# Side chains at the surface of elongation factor Ts

An isoleucine sits beside an arginine in a loop of elongation factor Ts from the Patescibacteria group, placing a greasy surface next to a positive charge. This protein, or possibly one domain of it, is the target of an 87-residue minibinder.

Target sequence: MTGRVYAYVHNGGQVGAMIAVMSETDFAAKSAEFEVLCKELCLQIASMNPKNIKALLKQAYIRDPKKTIAELIQEYSARFKEKIVVRALERFAVK

Starting binder: MIIVEADDVRIVLNVDEDEKELTATIFDGDDDPDIYIFKGSSSKKVDVSFEKRDGKVYAIVKTEDGDVYEFEVSNAKPSGDPKVYVQ

Predicted complex (target, then binder):
Amino acid sequence: MTGRVYAYVHNGGQVGAMIAVMSETDFAAKSAEFEVLCKELCLQIASMNPKNIKALLKQAYIRDPKKTIAELIQEYSARFKEKIVVRALERFAVK
Amino acid sequence: MIIVEADDVRIVLNVDEDEKELTATIFDGDDDPDIYIFKGSSSKKVDVSFEKRDGKVYAIVKTEDGDVYEFEVSNAKPSGDPKVYVQ
């Protein structure tokens, strides 16, 4: 598999997140649509401080709480017709 | 997760009991959200109102234990009563 790293720091600079997200092809990983997913996942991590990847996947998506983060990822996986997997995440906050 | 909604405003509050941290994520229209971090809060019950000051609109969030948080939501310009619920 391949993928990308994405980092998000909110405009006030007090919190941010980094994520590594895996895909089957570089075509998916380099696409603008994949970048949108990565940004949304980082936003979720910054906002909800999941303890680990399993906790992230079970969270309600802050932009549309009717779906979980796992369901959001599956929507993108269906669009690309590829498996998409979160490999790693990290959150930073100045407190 | 506490969710506050009115018109195009959504405020998502997360309480991390281990870090004693409240994180507020403010969606005021289609813009990227603002994120604020507060220390020491653990309240799960809030009252929300909107207040206009100096041409700006603020969401005023009062916790049951007496803390008050203010968030600018001018881009969405909410006018209705907010709905508050827990996810």
């Amino acid at each position: 598999m391949t993928g990308r790293v994405y980092a998000y720091v909110h405009n006030g600079g007090q919190v941010g997140a980094m994520i590594a997200v895996m895909s089957e092809t570089d075509f998916a990983a380099k696409s603008a649509e994949f970048e949108v997913l990565c940004k949304e996942l980082c936003l979720q991590i910054a906002s909800m401080n999941p303890k680990n990847i399993k906790a992230l996947l079970k969270q309600a998506y802050i932009r549309d709480p009717k779906k979980t983060i796992a369901e959001l990822i599956q929507e993108y996986s269906a669009r690309f017709k590829e498996k998409i997997v979160v490999r790693a995440l990290e959150r930073f906050a100045v407190k | 997760m506490i969710i506050v909604e009115a018109d195009d405003v959504r405020i998502v509050l997360n309480v991390d009991e281990d870090e004693k941290e409240l994180t507020a994520t403010i969606f005021d229209g289609d813009d990227d959200p603002d994120i604020y971090i507060f220390k020491g809060s653990s309240s799960k019950k809030v009252d929300v109102s909107f207040e206009k000051r100096d041409g700006k609109v603020y969401a005023i969030v009062k916790t049951e234990d007496g803390d008050v948080y203010e968030f600018e939501v001018s881009n969405a310009k909410p006018s209705g009563d907010p709905k508050v619920y827990v996810q």

All structures and binding changes here are computational predictions, not observations. Each variant alters the binder and is compared with the current lead, initially the starting design. Residues belong to the binder unless marked as the target's.

## Variant 1

Do alanine in place of Glu19 and methionine in place of Gln87 reduce the binder's hold on the target?

Result: No, the predicted hold is about the same. Loop position 19 makes no steady contact either way. Met87 still rests on target Pro65 but gives up the hydrogen bond to its backbone and the contact with target Ala60, which therefore seem dispensable.

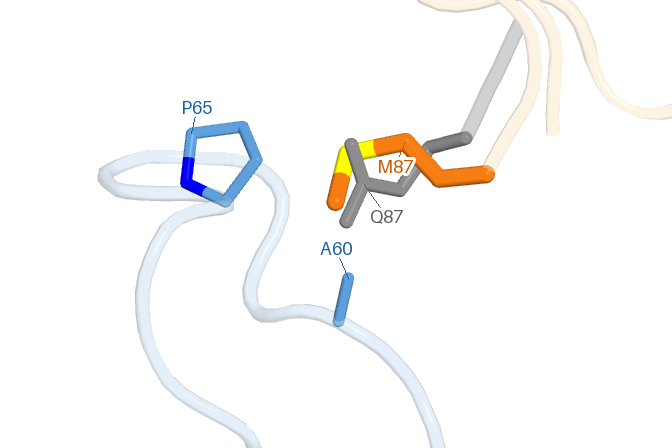
Methionine in place of Gln87 near target Ala60 and Pro65, with the old side chain gray, the new one orange and target residues blue. These views use one predicted model apiece and draw its polar contacts as dashes; the text goes by what most predictions agree on, which may be fewer bonds.

## Variant 2

True or false: alanine in place of Glu21 would impair recognition of the target.

Result: False; predicted recognition stays steady. The third strand loses its salt bridge and Thr23's hydrogen bond to target Arg91, while Met1 gains contact with target Ile62. Pairing with Arg91 appears optional.

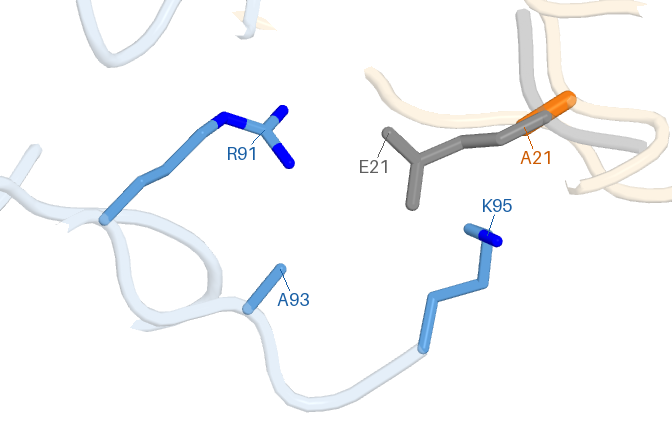
Alanine in place of Glu21, with target Arg91, Ala93 and Lys95.

## Variant 3

Is phenylalanine in place of Glu19 enhancing, neutral or detrimental for affinity?

Result: Detrimental, in the prediction. Neither side chain steadily touches the target. Thr23 loses its bond to target Arg91, but that was harmless in variant 2, so the contacts leave the decline unexplained.

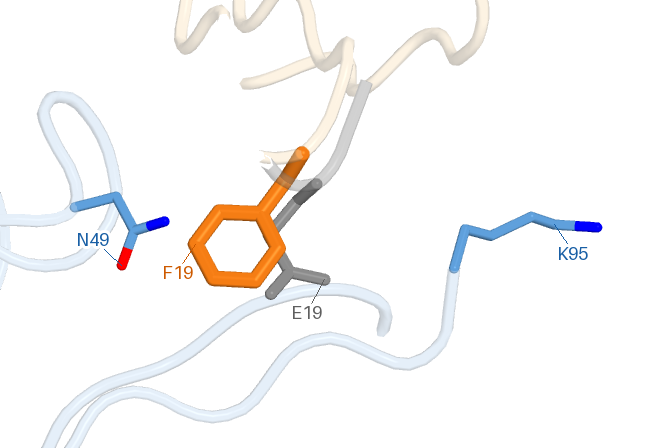
Phenylalanine in place of Glu19, with target Asn49 and Lys95.

## Variant 4

Does lysine in place of Phe27 compromise binding?

Result: Yes, predicted binding suffers severely. Phe27, on the third strand, lies against target Ile62 and Arg63; with lysine, no reliable bound arrangement emerges. A positive charge probably suits neither the hydrophobic isoleucine nor the like-charged arginine.

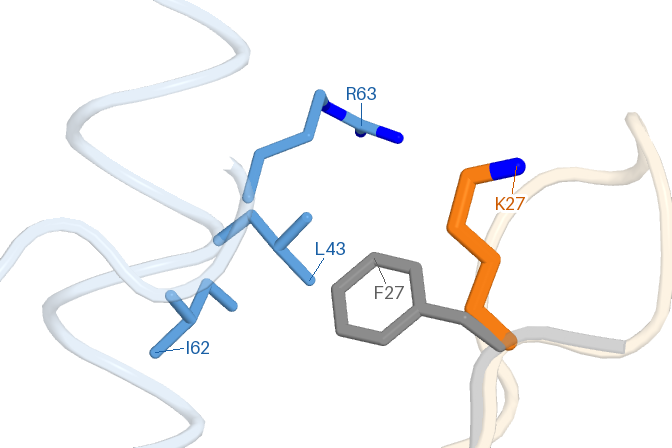
Lysine in place of Phe27, with target Leu43, Ile62 and Arg63.

## Variant 5

What does proline in place of Ile37 do to complex formation?

Result: It is predicted to make little difference. Proline keeps the fourth strand's contact with target Val15 and adds target Gln14 and Ala93. It often disrupts strands, so the wider contact may offset a backbone cost.

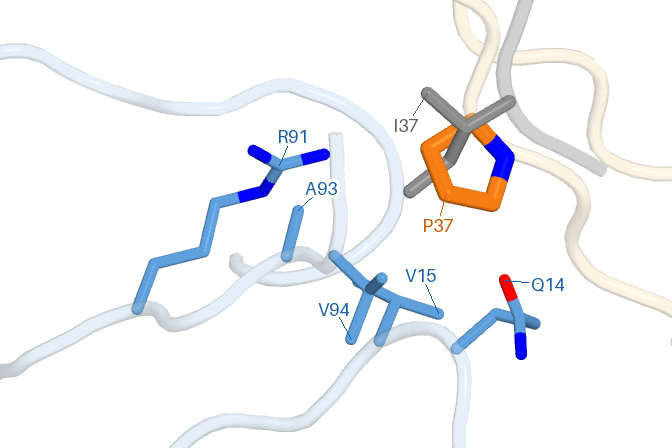
Proline in place of Ile37, with target Gln14, Val15 and Ala93.

## Variant 6

Does the variant with tryptophan in place of Asp16 bind more tightly than the current lead?

Result: No, less tightly in the model. The second strand trades a hydrogen bond to target Asn49 for packing against target Met48 and Asn49. Arg10's bonds to the target backbone and Glu21's salt bridge also vanish, suggesting that the bulky ring shifts the binder.

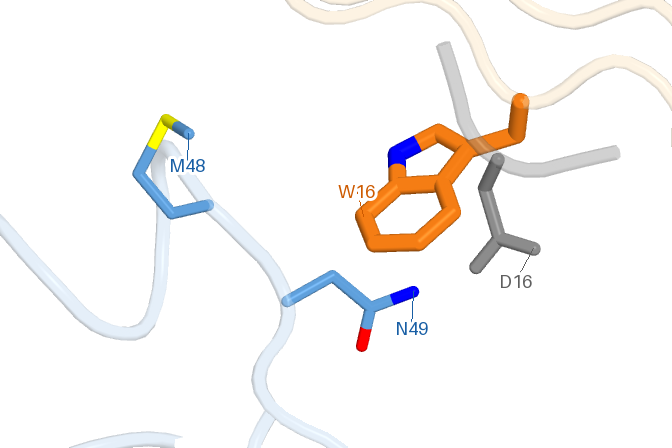
Tryptophan in place of Asp16, with target Met48 and Asn49.

## Variant 7

Does methionine in place of Phe27 loosen the binder's hold?

Result: No, the modelled hold is essentially unaffected. Methionine covers target Ile62 and Arg63 as the ring does, so this spot seems to need hydrophobic surface but not aromaticity.

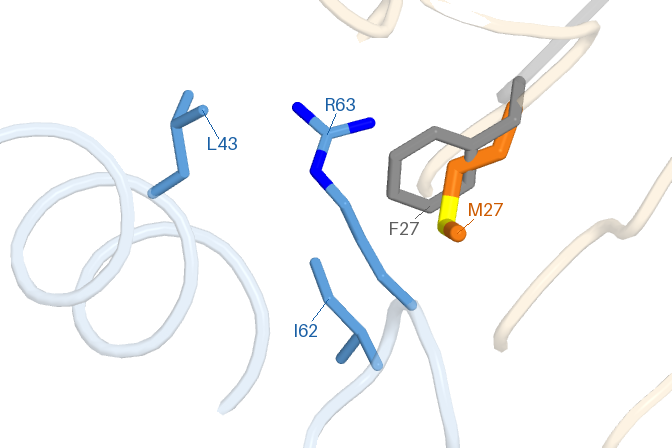
Methionine in place of Phe27, with target Leu43, Ile62 and Arg63.

## Variant 8

True or false: glutamate in place of Asp32 would impair recognition.

Result: False; it is expected to stay level. The longer acid preserves this loop's salt bridge with target Lys39, whose flexible side chain can probably accommodate either length.

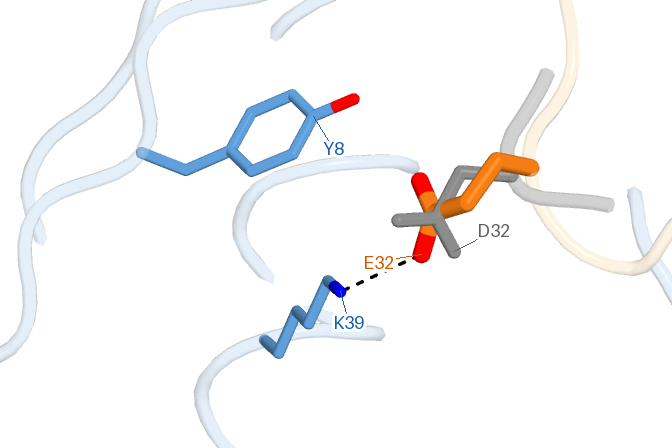
Glutamate in place of Asp32, with target Tyr8 and Lys39.

## Variant 9

Is tyrosine in place of Asp34 enhancing, neutral or detrimental?

Result: Neutral for predicted affinity. The loop aspartate only grazes target Asn11, and tyrosine only grazes target His10, so the ring finds little to grip.

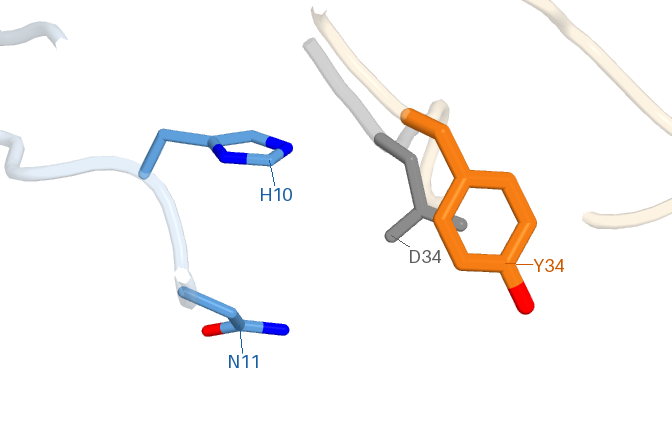
Tyrosine in place of Asp34, with target His10 and Asn11.

## Variant 10

Do leucine in place of Phe27 and asparagine in place of Asp32 compromise binding?

Result: No, predicted binding improves, and this becomes the current lead. Leucine retains the packing on target Ile62 and Arg63, while asparagine turns the salt bridge with target Lys39 into a hydrogen bond. Thr23's bond to target Arg91 drops out. Leucine may fit more snugly, or a neutral amide may be cheaper to strip of water, but neither substitution is tested alone.

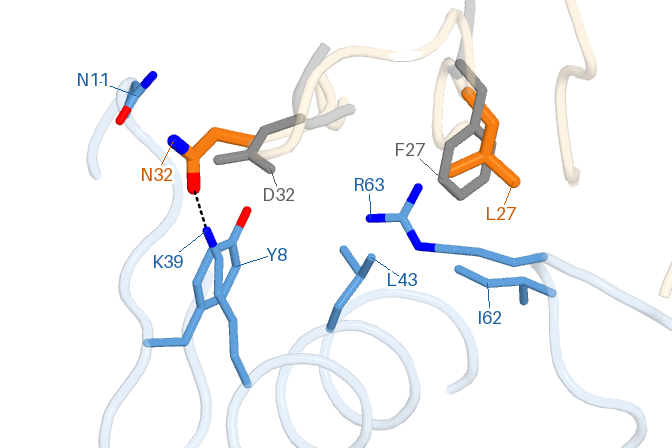
Leucine in place of Phe27 and asparagine in place of Asp32, with target Lys39, Ile62 and Arg63.

## Variant 11

How do methionine in place of Ile3 and leucine in place of Asp34 affect complex formation?

Result: It is predicted to be disfavoured. Met3, on the first strand, still meets target Pro65, and Leu34 settles against target Asn11, but Gln87 loses its bond to Pro65's backbone. Methionine's flexibility or leucine's polar surroundings could be responsible; the pair cannot be separated.

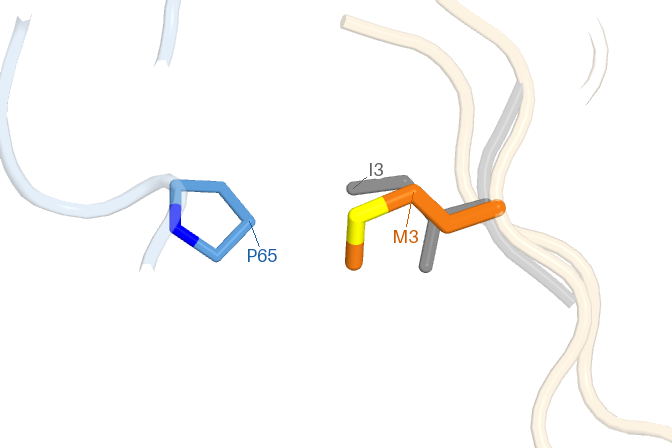
Methionine in place of Ile3, with target Pro65.

## Variant 12

With isoleucine in place of Met1 and tryptophan in place of Pro33, is binding tighter?

Result: No, it is predicted to be far weaker. Ile1 keeps target Met48 but loses target Ala60. Trp33 adds target Lys39 to proline's contact with target Leu43, and Asp30 gains a backbone bond to target Arg63. However, Asn32 releases target Lys39 and Gln87 leaves target Pro65. A reshaped loop is plausible, though either substitution could contribute.

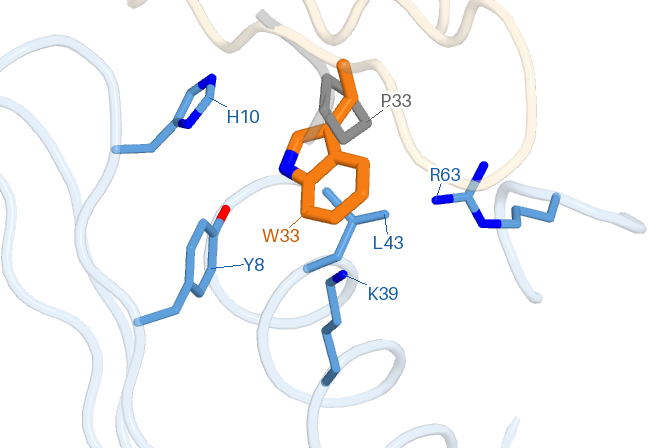
Tryptophan in place of Pro33, with target Lys39, Leu43 and Arg63.

## Variant 13

Does alanine in place of Ile3 reduce the hold on the target?

Result: Yes, the predicted hold falls sharply. Alanine no longer reaches target Pro65, and the bonds from Arg10 and Gln87 to the backbone of target Arg63 and Pro65, respectively, disappear. Isoleucine's packing probably steadies this whole corner.

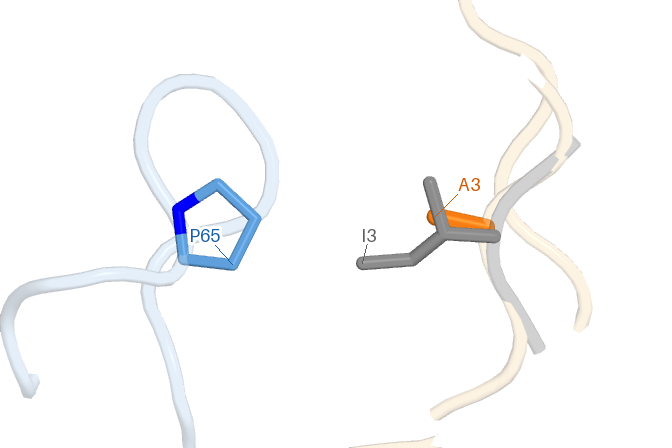
Alanine in place of Ile3, with target Pro65.

## Variant 14

True or false: valine in place of Ile35 would impair recognition.

Result: False; predicted recognition improves, making this the current lead. Valine keeps the fourth strand against target His10 and Val15, while its backbone hydrogen bond moves from target His10 to Asn11. Asp31 gains a backbone bond to target Lys39 and Asn32 meets target Tyr8, although Gln87's hydrogen bond is lost. The smaller side chain may let the preceding loop sit closer.

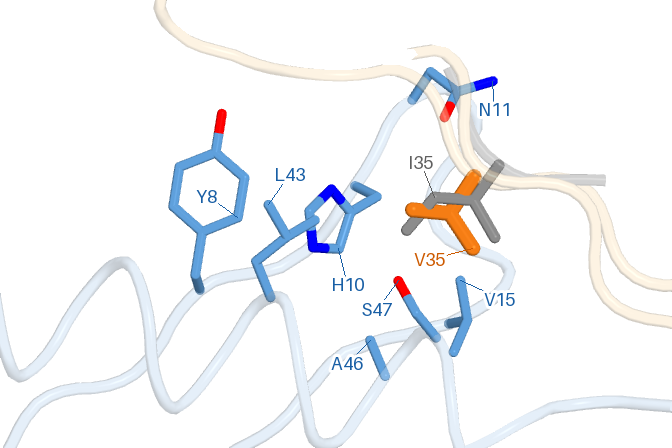
Valine in place of Ile35, with target Tyr8, His10, Asn11 and Val15.

## Variant 15

Is leucine in place of Glu19 enhancing, neutral or detrimental?

Result: Strongly detrimental to computed affinity. Both residues merely brush target Asn49, so contacts offer no explanation. Together with phenylalanine, this suggests that the loop tolerates large hydrophobic groups poorly.

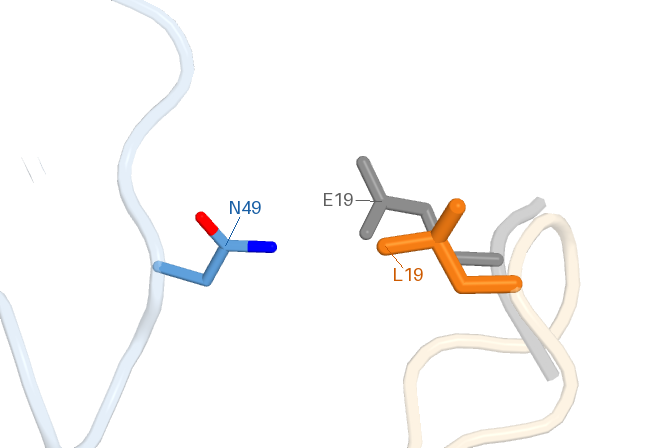
Leucine in place of Glu19, with target Asn49.

## Variant 16

Do isoleucine in place of Leu27 and arginine in place of Ile37 compromise binding?

Result: Yes, heavily, according to the prediction. Ile27 keeps target Ile62 and Arg63. Arg37 trades target Val15 for Ala93 and bonds to the backbone of target Lys95, but brings its charge close to target Arg91, where repulsion is likely. Asp31's backbone bond is lost, while Thr25 packs against target Ser47 and Gln87 regains its hydrogen bond.

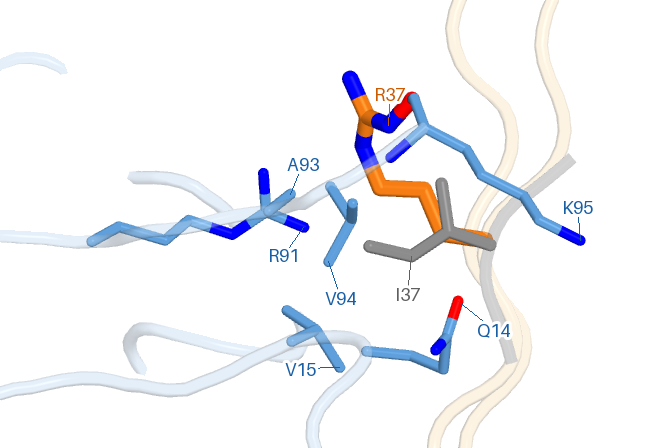
Arginine in place of Ile37, with target Val15, Arg91, Ala93 and Lys95.

## Variant 17

What does isoleucine in place of Leu27 do to complex formation on its own?

Result: It is predicted to be disfavoured. Target Ile62 and Arg63 remain in contact, but Asp31 again loses its bond to target Lys39. Branching next to the backbone may fit less well here. The drop is smaller than in variant 16, implying that Arg37 adds its own penalty.

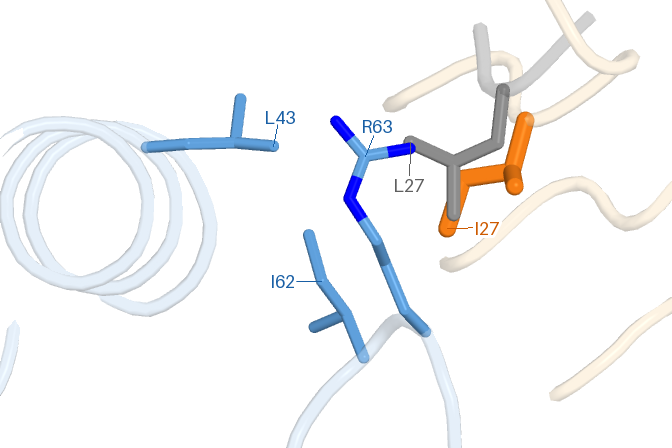
Isoleucine in place of Leu27, with target Leu43, Ile62 and Arg63.

## Variant 18

Does the variant with aspartate in place of Glu19 bind more tightly?

Result: No, about as tightly in the model, and the current lead stays. Aspartate forms a hydrogen bond with target Asn49, which glutamate only skims. Such a bond may gain little over bonding to water.

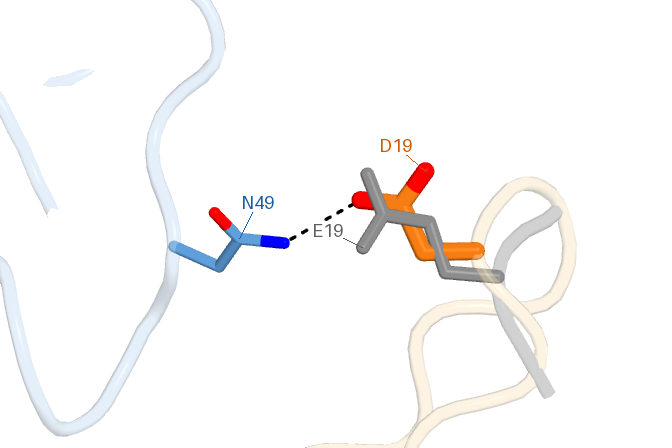
Aspartate in place of Glu19, with target Asn49.

## Variant 19

Do leucine in place of Arg10 and histidine in place of Asn14 weaken the hold?

Result: Yes, the predicted hold is reduced. On the second strand, Leu10 loses arginine's bonds to the backbone of target Ile62 and Arg63 and its packing on target Pro65. His14 stays against target Met48 and adds a bond to its backbone. Losing arginine is the likelier cause, but it is not isolated.

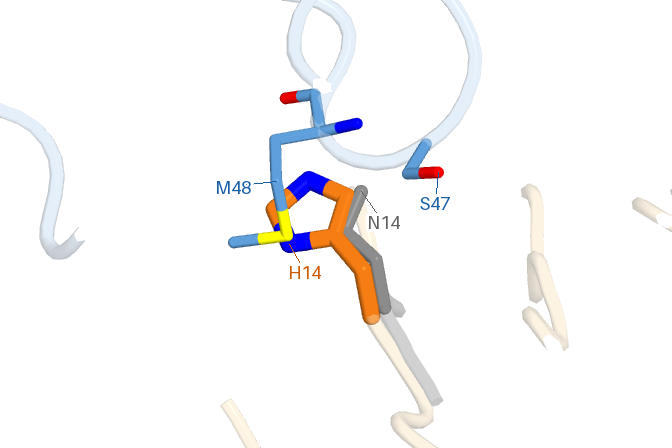
Histidine in place of Asn14, with target Ser47 and Met48.

## The final design

The overall best is variant 14, which carries leucine in place of Phe27, asparagine in place of Asp32 and valine in place of Ile35. Its modelled interface is confident, and its predicted binding is far better than the starting design's.

Final binder: MIIVEADDVRIVLNVDEDEKELTATILDGDDNPDVYIFKGSSSKKVDVSFEKRDGKVYAIVKTEDGDVYEFEVSNAKPSGDPKVYVQ

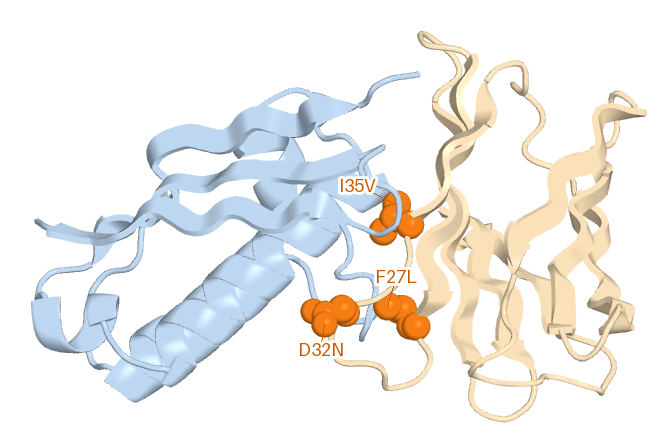
The final complex, with the target pale blue, the binder pale orange and side chains that differ from the start as orange spheres.

## What this target wants

Along the target loop bearing Ile62, Arg63 and Pro65, the predictions favor hydrophobic packing supported by hydrogen bonds to the backbone. That means isoleucine at binder position 3, probably arginine at 10, and leucine at 27, where phenylalanine and methionine are also workable.

Near target Tyr8, His10, Val15 and Lys39, they favor a compact valine at 35 and a hydrogen-bonding side chain at 32, with asparagine preferred in combination with Leu27. Position 37 accepts isoleucine or proline. Met1 and Pro33 are worth keeping, though they are only changed together, while the salt bridge from Glu21 appears expendable.

The predictions disfavor lysine or isoleucine at 27, alanine at 3, tryptophan at 16, large hydrophobic residues at 19, and probably a positive charge at 37 beside target Arg91.